The starting design was an antibody Fv modelled against a largely helical face of Csm2, a CRISPR system protein from Thermoflavifilum.

Target: MTHSSQNASNQQLRPIPLDLLNRNFNADDIDIFKSWGSNLARSNVKMTQLRKFFSELKRIEADFERLNNRIIFLDPQLAYAAARADKNEAKNKLKELHKALSPLIRSIHEDKNKYKRFVRIFEAIIAYHKAEGGES

Starting design: VH: EVQLVESGGGLVQPGGSLRLSCAASGFTFSYSYTHWVRQAPGKGLEWVARIYEDAGITRYADSVKGRFTISADTSKNTAYLQMNSLRAEDTAVYYCAKLYVSYESPLSIVWGQGTLVTVSS VL: DIQMTQSPSSLSASVGDRVTITCRASQDERYSGYRLVAWYQQKPGKAPKLLIYWNTNLESGVPSRFSGSGSGTDFTLTISSLQPEDFATYYCQQYGSNPWTFGQGTKVEIK

All structures, and all gains or losses in binding, were computed rather than measured. Numbering is sequential along each chain, and residues without a heavy-chain or light-chain label belong to the target.

At the centre, heavy-chain Leu99, Val101 and Leu107 covered a hydrophobic patch formed by Ile72, Phe73 and Pro76. CDR-H1 and CDR-H2 reached Arg106, His109 and Glu110, while CDR-L1 and CDR-L3 met a polar surface including Glu56, Arg59, Arg66 and Arg70. Each variant was made from the best design so far, the working design.

Under light-chain Y31L + S97D, predicted affinity went down. The leucine lost the tyrosine's contact with Glu56 and Arg70, while the aspartate gained a hydrogen bond to Asn69. The pose shifted, and heavy-chain Tyr33 and Arg50 let go of Glu110, which may have outweighed that gain.

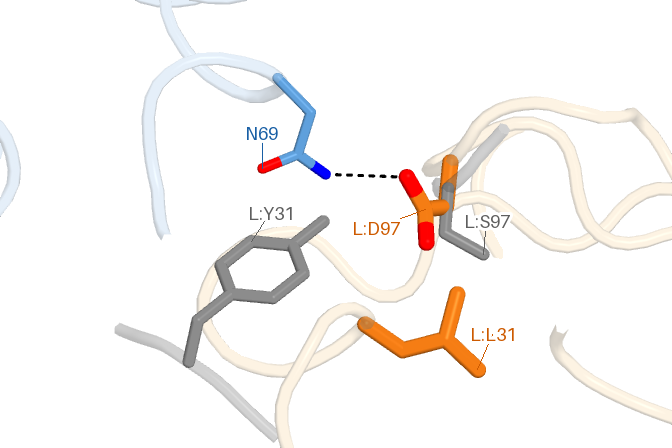
Light-chain Y31L + S97D near Asn69, with the old binder laid onto the new pose, old side chains gray, new ones orange and target residues blue. Only one of the repeated predictions is pictured each time, with dashes for its possible hydrogen bonds; only those that persist from model to model count as bonds in the text.

Put simply, light-chain Y31G + N57H made the modelled binder stick much less tightly. The glycine only grazed Arg59, and the histidine only grazed Tyr80. Heavy-chain Leu99 and Val101 came off Ile72, and light-chain Glu29 lost its salt bridge to Arg66, suggesting a disturbance well beyond the mutated sites.

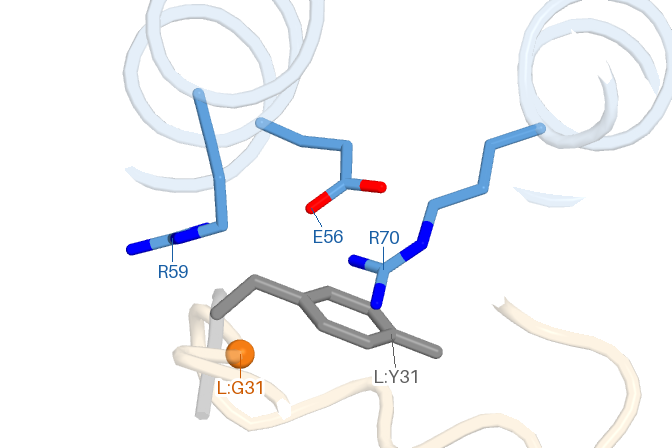
Light-chain Y31G with Glu56, Arg59 and Arg70.

Heavy-chain I57L + light-chain G96S was expected to leave binding far weaker. The isoleucine had skirted His109 and Glu110, and the glycine backbone had hydrogen-bonded to Arg70. The variant could not be placed reliably, so no new contacts could explain the drop.

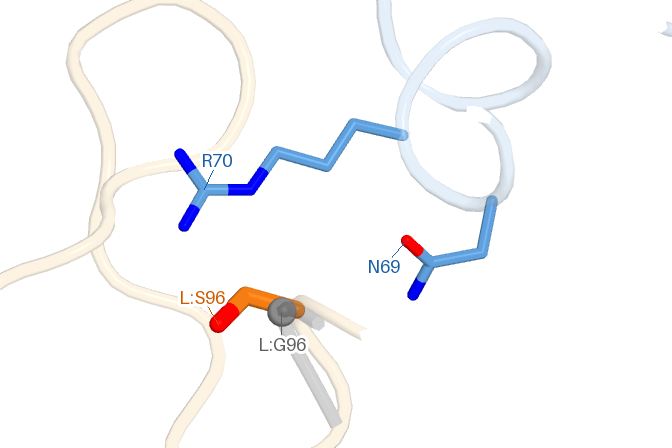
Light-chain G96S near Asn69 and Arg70, with the variant laid onto the earlier pose.

In the computational screen, light-chain S32D + S97Y was predicted to weaken binding sharply. The tyrosine settled against Arg66 and Leu67, but the aspartate gave up the serine's hydrogen bond to the Lys52 backbone. CDR-H3 again left Ile72, and light-chain Glu29 lost its salt bridge to Arg70.

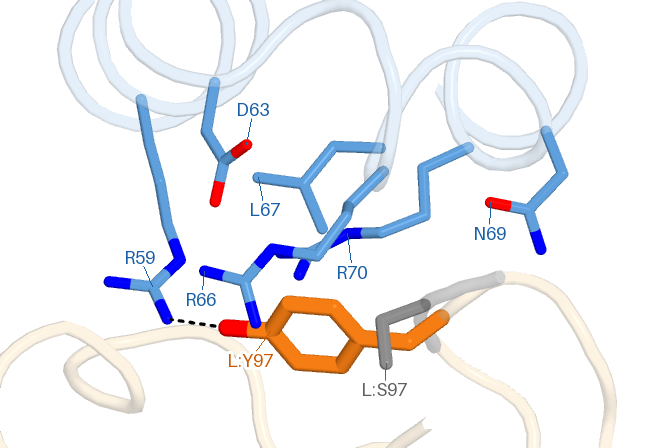
Light-chain S97Y with Arg66, Leu67 and neighbouring target residues.

Carrying light-chain Y31G + Y95F, the binder formed a stronger predicted interaction than the start and became the working design. The phenylalanine kept the backbone hydrogen bond to Asn69 and the contact with Phe73, which heavy-chain Val101 now also reached. The glycine again surrendered contact with Glu56 and Arg70, so light-chain Tyr31 appeared dispensable in this combination.

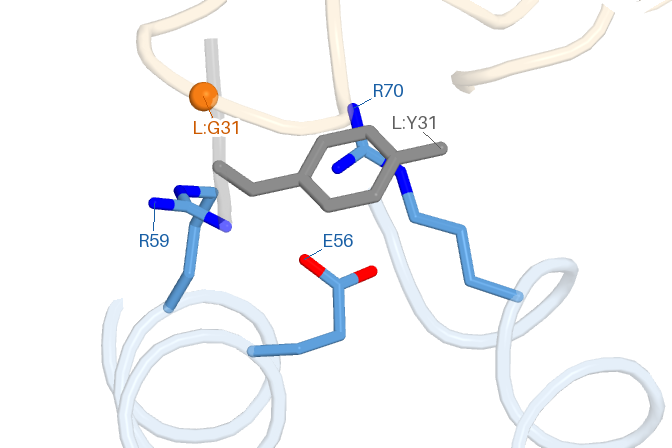
Light-chain Y31G beside Glu56, Arg59 and Arg70.

With heavy-chain F29E + light-chain L36F, computed affinity rose, and both mutations were carried forward. The leucine had rested against Arg70 alone, whereas the larger ring spanned Arg70 and Phe73. The glutamate only brushed Arg106, making aromatic packing a plausible explanation, though neither mutation was tested alone.

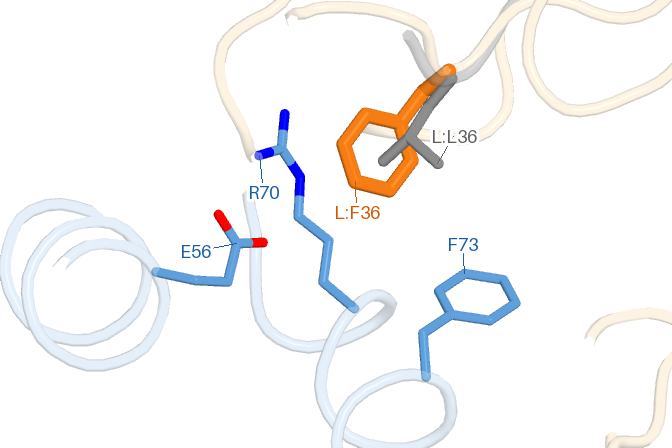
Light-chain L36F with Glu56, Arg70 and Phe73.

Heavy-chain S32I + Y52E + L99Y loosened the binder's predicted grip. The isoleucine gained contact with Ile72 and Pro76, but the new tyrosine failed to reproduce the leucine's fit against Ile72 and Phe73. The glutamate kept a hydrogen bond to His109 while placing negative charge beside Glu110, probably a repulsive pairing.

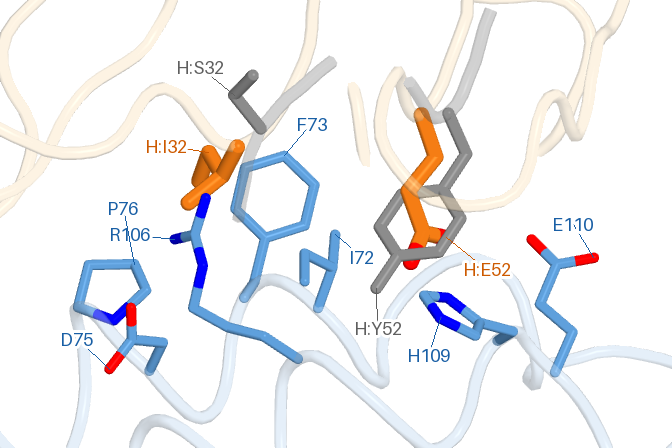
Heavy-chain Y52E + S32I near Ile72, Pro76, His109 and Glu110, with the old binder laid onto the new pose.

Heavy-chain Y33F + light-chain S97D left the modelled binder holding far less tightly. Removing the tyrosine hydroxyl removed its hydrogen bond to Glu110, and heavy-chain Tyr52 lost its bond to His109. The aspartate traded a hydrogen bond to Arg66 for salt bridges with Arg66 and Arg70, which apparently did not compensate.

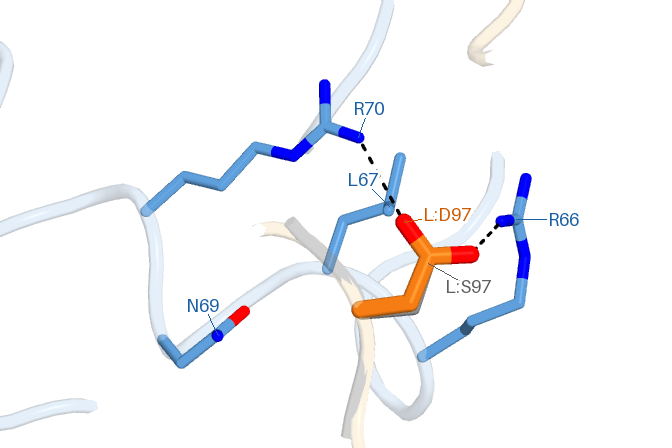
Light-chain S97D among Arg66, Leu67, Asn69 and Arg70.

Heavy-chain S32E + Y52N was predicted to weaken binding. The asparagine still touched His109 but lacked the tyrosine's hydrogen bond and its contact with Glu110. The glutamate reached Ile72 and bonded to His109, yet heavy-chain Tyr31 came away from Ile72 and Arg106, and heavy-chain Leu99 from Phe73.

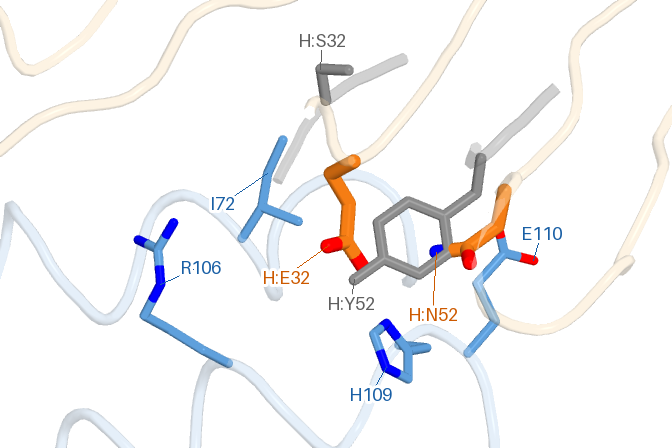
Heavy-chain Y52N + S32E with Ile72, Arg106, His109 and Glu110.

With heavy-chain I57K + light-chain F95Y, the computed interaction was weaker than the working design's. The lysine gained a hydrogen bond to the Glu110 backbone, and the restored tyrosine kept the phenylalanine's contacts. Light-chain Trp54 lost contact with Phe73, but otherwise the contacts explained little.

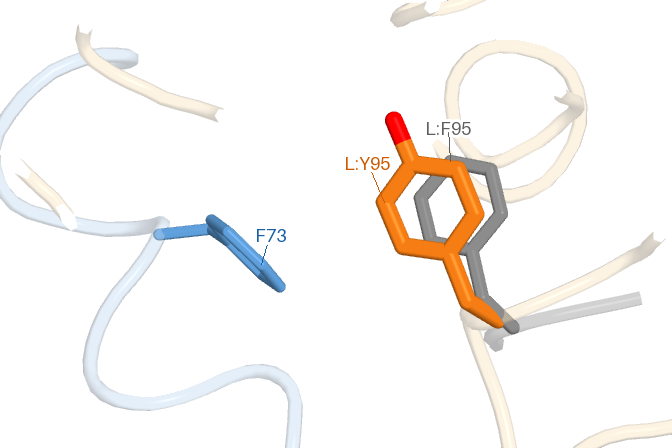
Light-chain F95Y beside Phe73.

Under heavy-chain Y103P + light-chain E29D + light-chain F36Y, predicted affinity went up, and this variant became the working design. The new tyrosine kept its ring against Arg70 and Phe73 while adding hydrogen bonds to Glu56 and Gln77, chemistry suited to a boundary between hydrophobic and polar surfaces. The aspartate paired with Arg59 as well as Arg70, and neighbouring CDR-L1 residues gained bonds to Lys52 and Glu56. The proline, like its predecessor, made no lasting contact. The individual contributions were not separated.

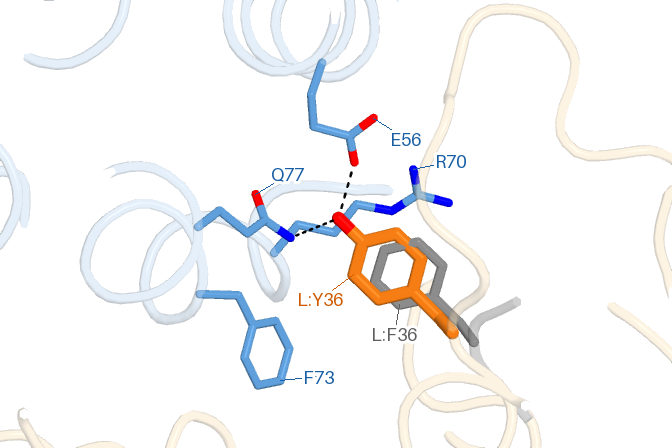
Light-chain F36Y with Glu56, Arg70, Phe73 and Gln77.

Heavy-chain Y52H + light-chain W54F + light-chain F95L made the modelled binder stick about as before, and was not kept. Both light-chain replacements still met Phe73, suggesting some freedom in hydrophobic shape. The histidine touched His109 without a hydrogen bond, which heavy-chain Asp54 now supplied.

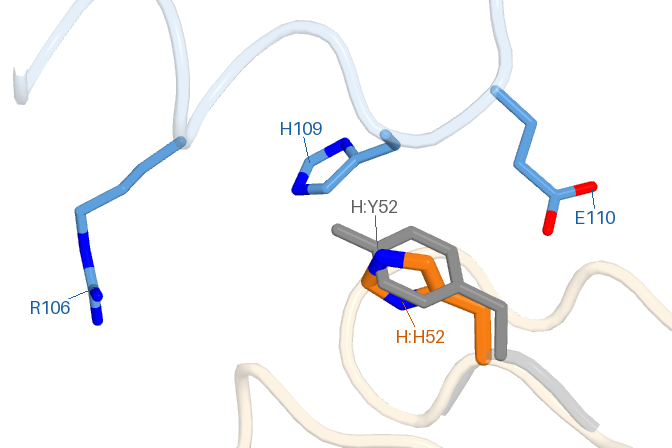
Heavy-chain Y52H near Arg106, His109 and Glu110.

Heavy-chain L107N + light-chain Y36L was expected to leave binding weaker. The polar asparagine abandoned Phe73. The new leucine still touched Arg70 and Phe73 but could not hydrogen-bond to Glu56 or Gln77, so either mutation could have contributed.

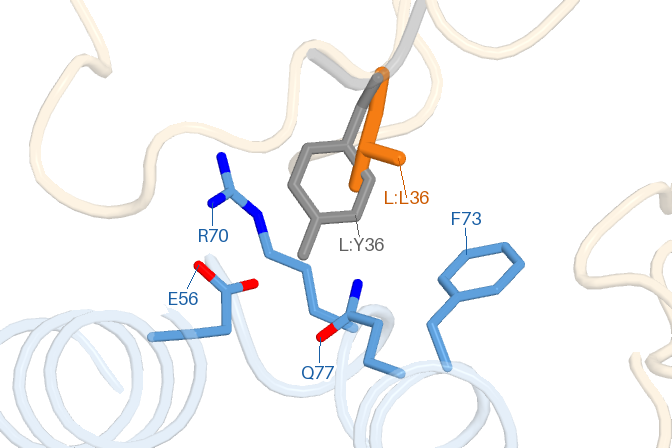
Light-chain Y36L with Glu56, Arg70, Phe73 and Gln77.

In the screen, heavy-chain Y52F + light-chain G96R was predicted to leave binding roughly unchanged, and the working design stayed. The phenylalanine lay against His109, with heavy-chain Asp54 again taking over the hydrogen bond. The arginine preserved the glycine's backbone bond to Arg70, so that contact did not require glycine.

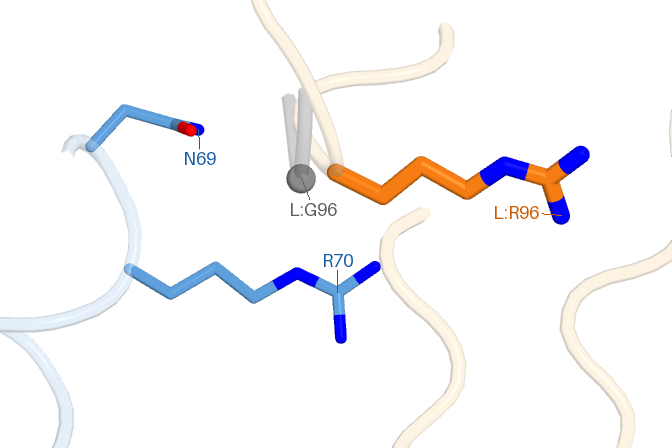
Light-chain G96R beside Asn69 and Arg70.

Carrying heavy-chain Y31L + light-chain G33N, the binder roughly matched the working design in computed affinity and was not adopted. Leucine covered Ile72 and Arg106 as tyrosine had, suggesting that hydrophobic bulk sufficed. The asparagine leaned against Lys52 in place of the glycine's backbone hydrogen bond.

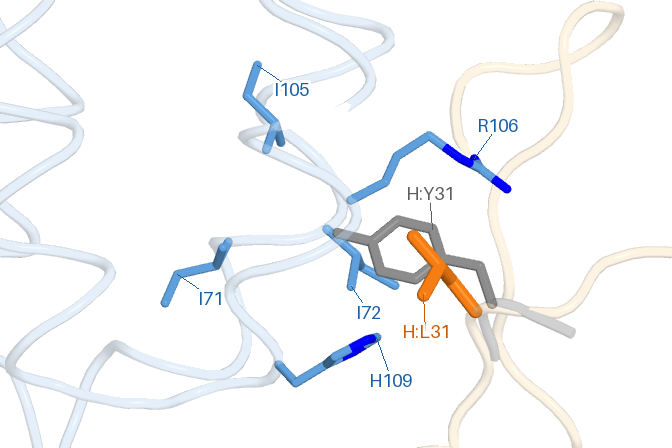
Heavy-chain Y31L with Ile72, Arg106 and neighbouring target residues.

Under light-chain G96D + N98Y, predicted affinity fell steeply. The aspartate formed a salt bridge with Arg70, but the tyrosine retained only contact with Asn69. The asparagine's hydrogen bonds to Asn68 and the backbones of Glu65 and Arg66 disappeared, suggesting that a compact amide fitted there better than a ring.

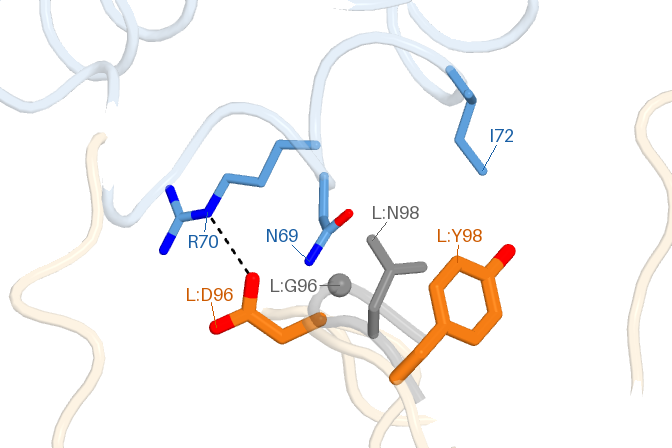
Light-chain N98Y + G96D near Asn69, Arg70 and Ile72, with the old binder laid onto the new pose.

Heavy-chain I57R + heavy-chain V101Y + light-chain Y36N made the modelled binder stick far less tightly. The arginine bonded to the His109 backbone and formed a salt bridge with Asp111. However, the new tyrosine lost the valine's fit against Ile72, Phe73 and Pro76, and the asparagine scarcely reached Arg70 and Phe73. Gains at the rim apparently could not replace central packing.

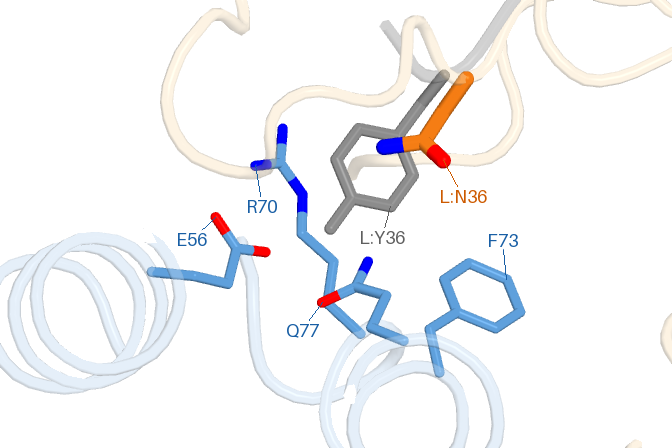
Light-chain Y36N with Glu56, Arg70, Phe73 and Gln77.

The best design overall carried heavy-chain F29E + Y103P and light-chain E29D + Y31G + L36Y + Y95F. It was predicted to bind far better than the start, with a confidently modelled interface.

Final design: VH: EVQLVESGGGLVQPGGSLRLSCAASGFTESYSYTHWVRQAPGKGLEWVARIYEDAGITRYADSVKGRFTISADTSKNTAYLQMNSLRAEDTAVYYCAKLYVSPESPLSIVWGQGTLVTVSS VL: DIQMTQSPSSLSASVGDRVTITCRASQDDRGSGYRYVAWYQQKPGKAPKLLIYWNTNLESGVPSRFSGSGSGTDFTLTISSLQPEDFATYYCQQFGSNPWTFGQGTKVEIK

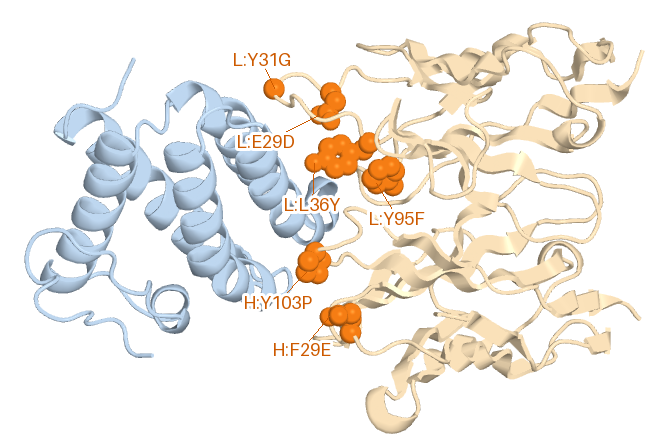
The final complex, with the target pale blue, the binder pale orange and side chains that differ from the start as orange spheres.

Because mutations always came in groups, preferences at single positions remained inferences. The predictions favored hydrophobic cover over Ile72, Phe73 and Pro76, with aliphatic side chains at heavy-chain positions 99, 101 and 107. Heavy-chain position 31 and light-chain positions 54 and 95 accepted other hydrophobic shapes. Light-chain position 36 did best with tyrosine, which joined that core to Glu56 and Gln77.

Around the core, the predictions favored specific polar partners: heavy-chain Tyr33 and Arg50 for Glu110, light-chain Asn98 for the Glu65 and Arg66 backbone, light-chain Asp29 for Arg59 and Arg70, and heavy-chain Glu29 for Arg106. An aromatic ring at heavy-chain position 52 suited His109. The predictions disfavored polar or oversized replacements in CDR-H3's core contacts, negative charge beside Glu110, aspartate or tyrosine in place of light-chain Ser97, and new salt bridges gained at the cost of existing packing or hydrogen bonds.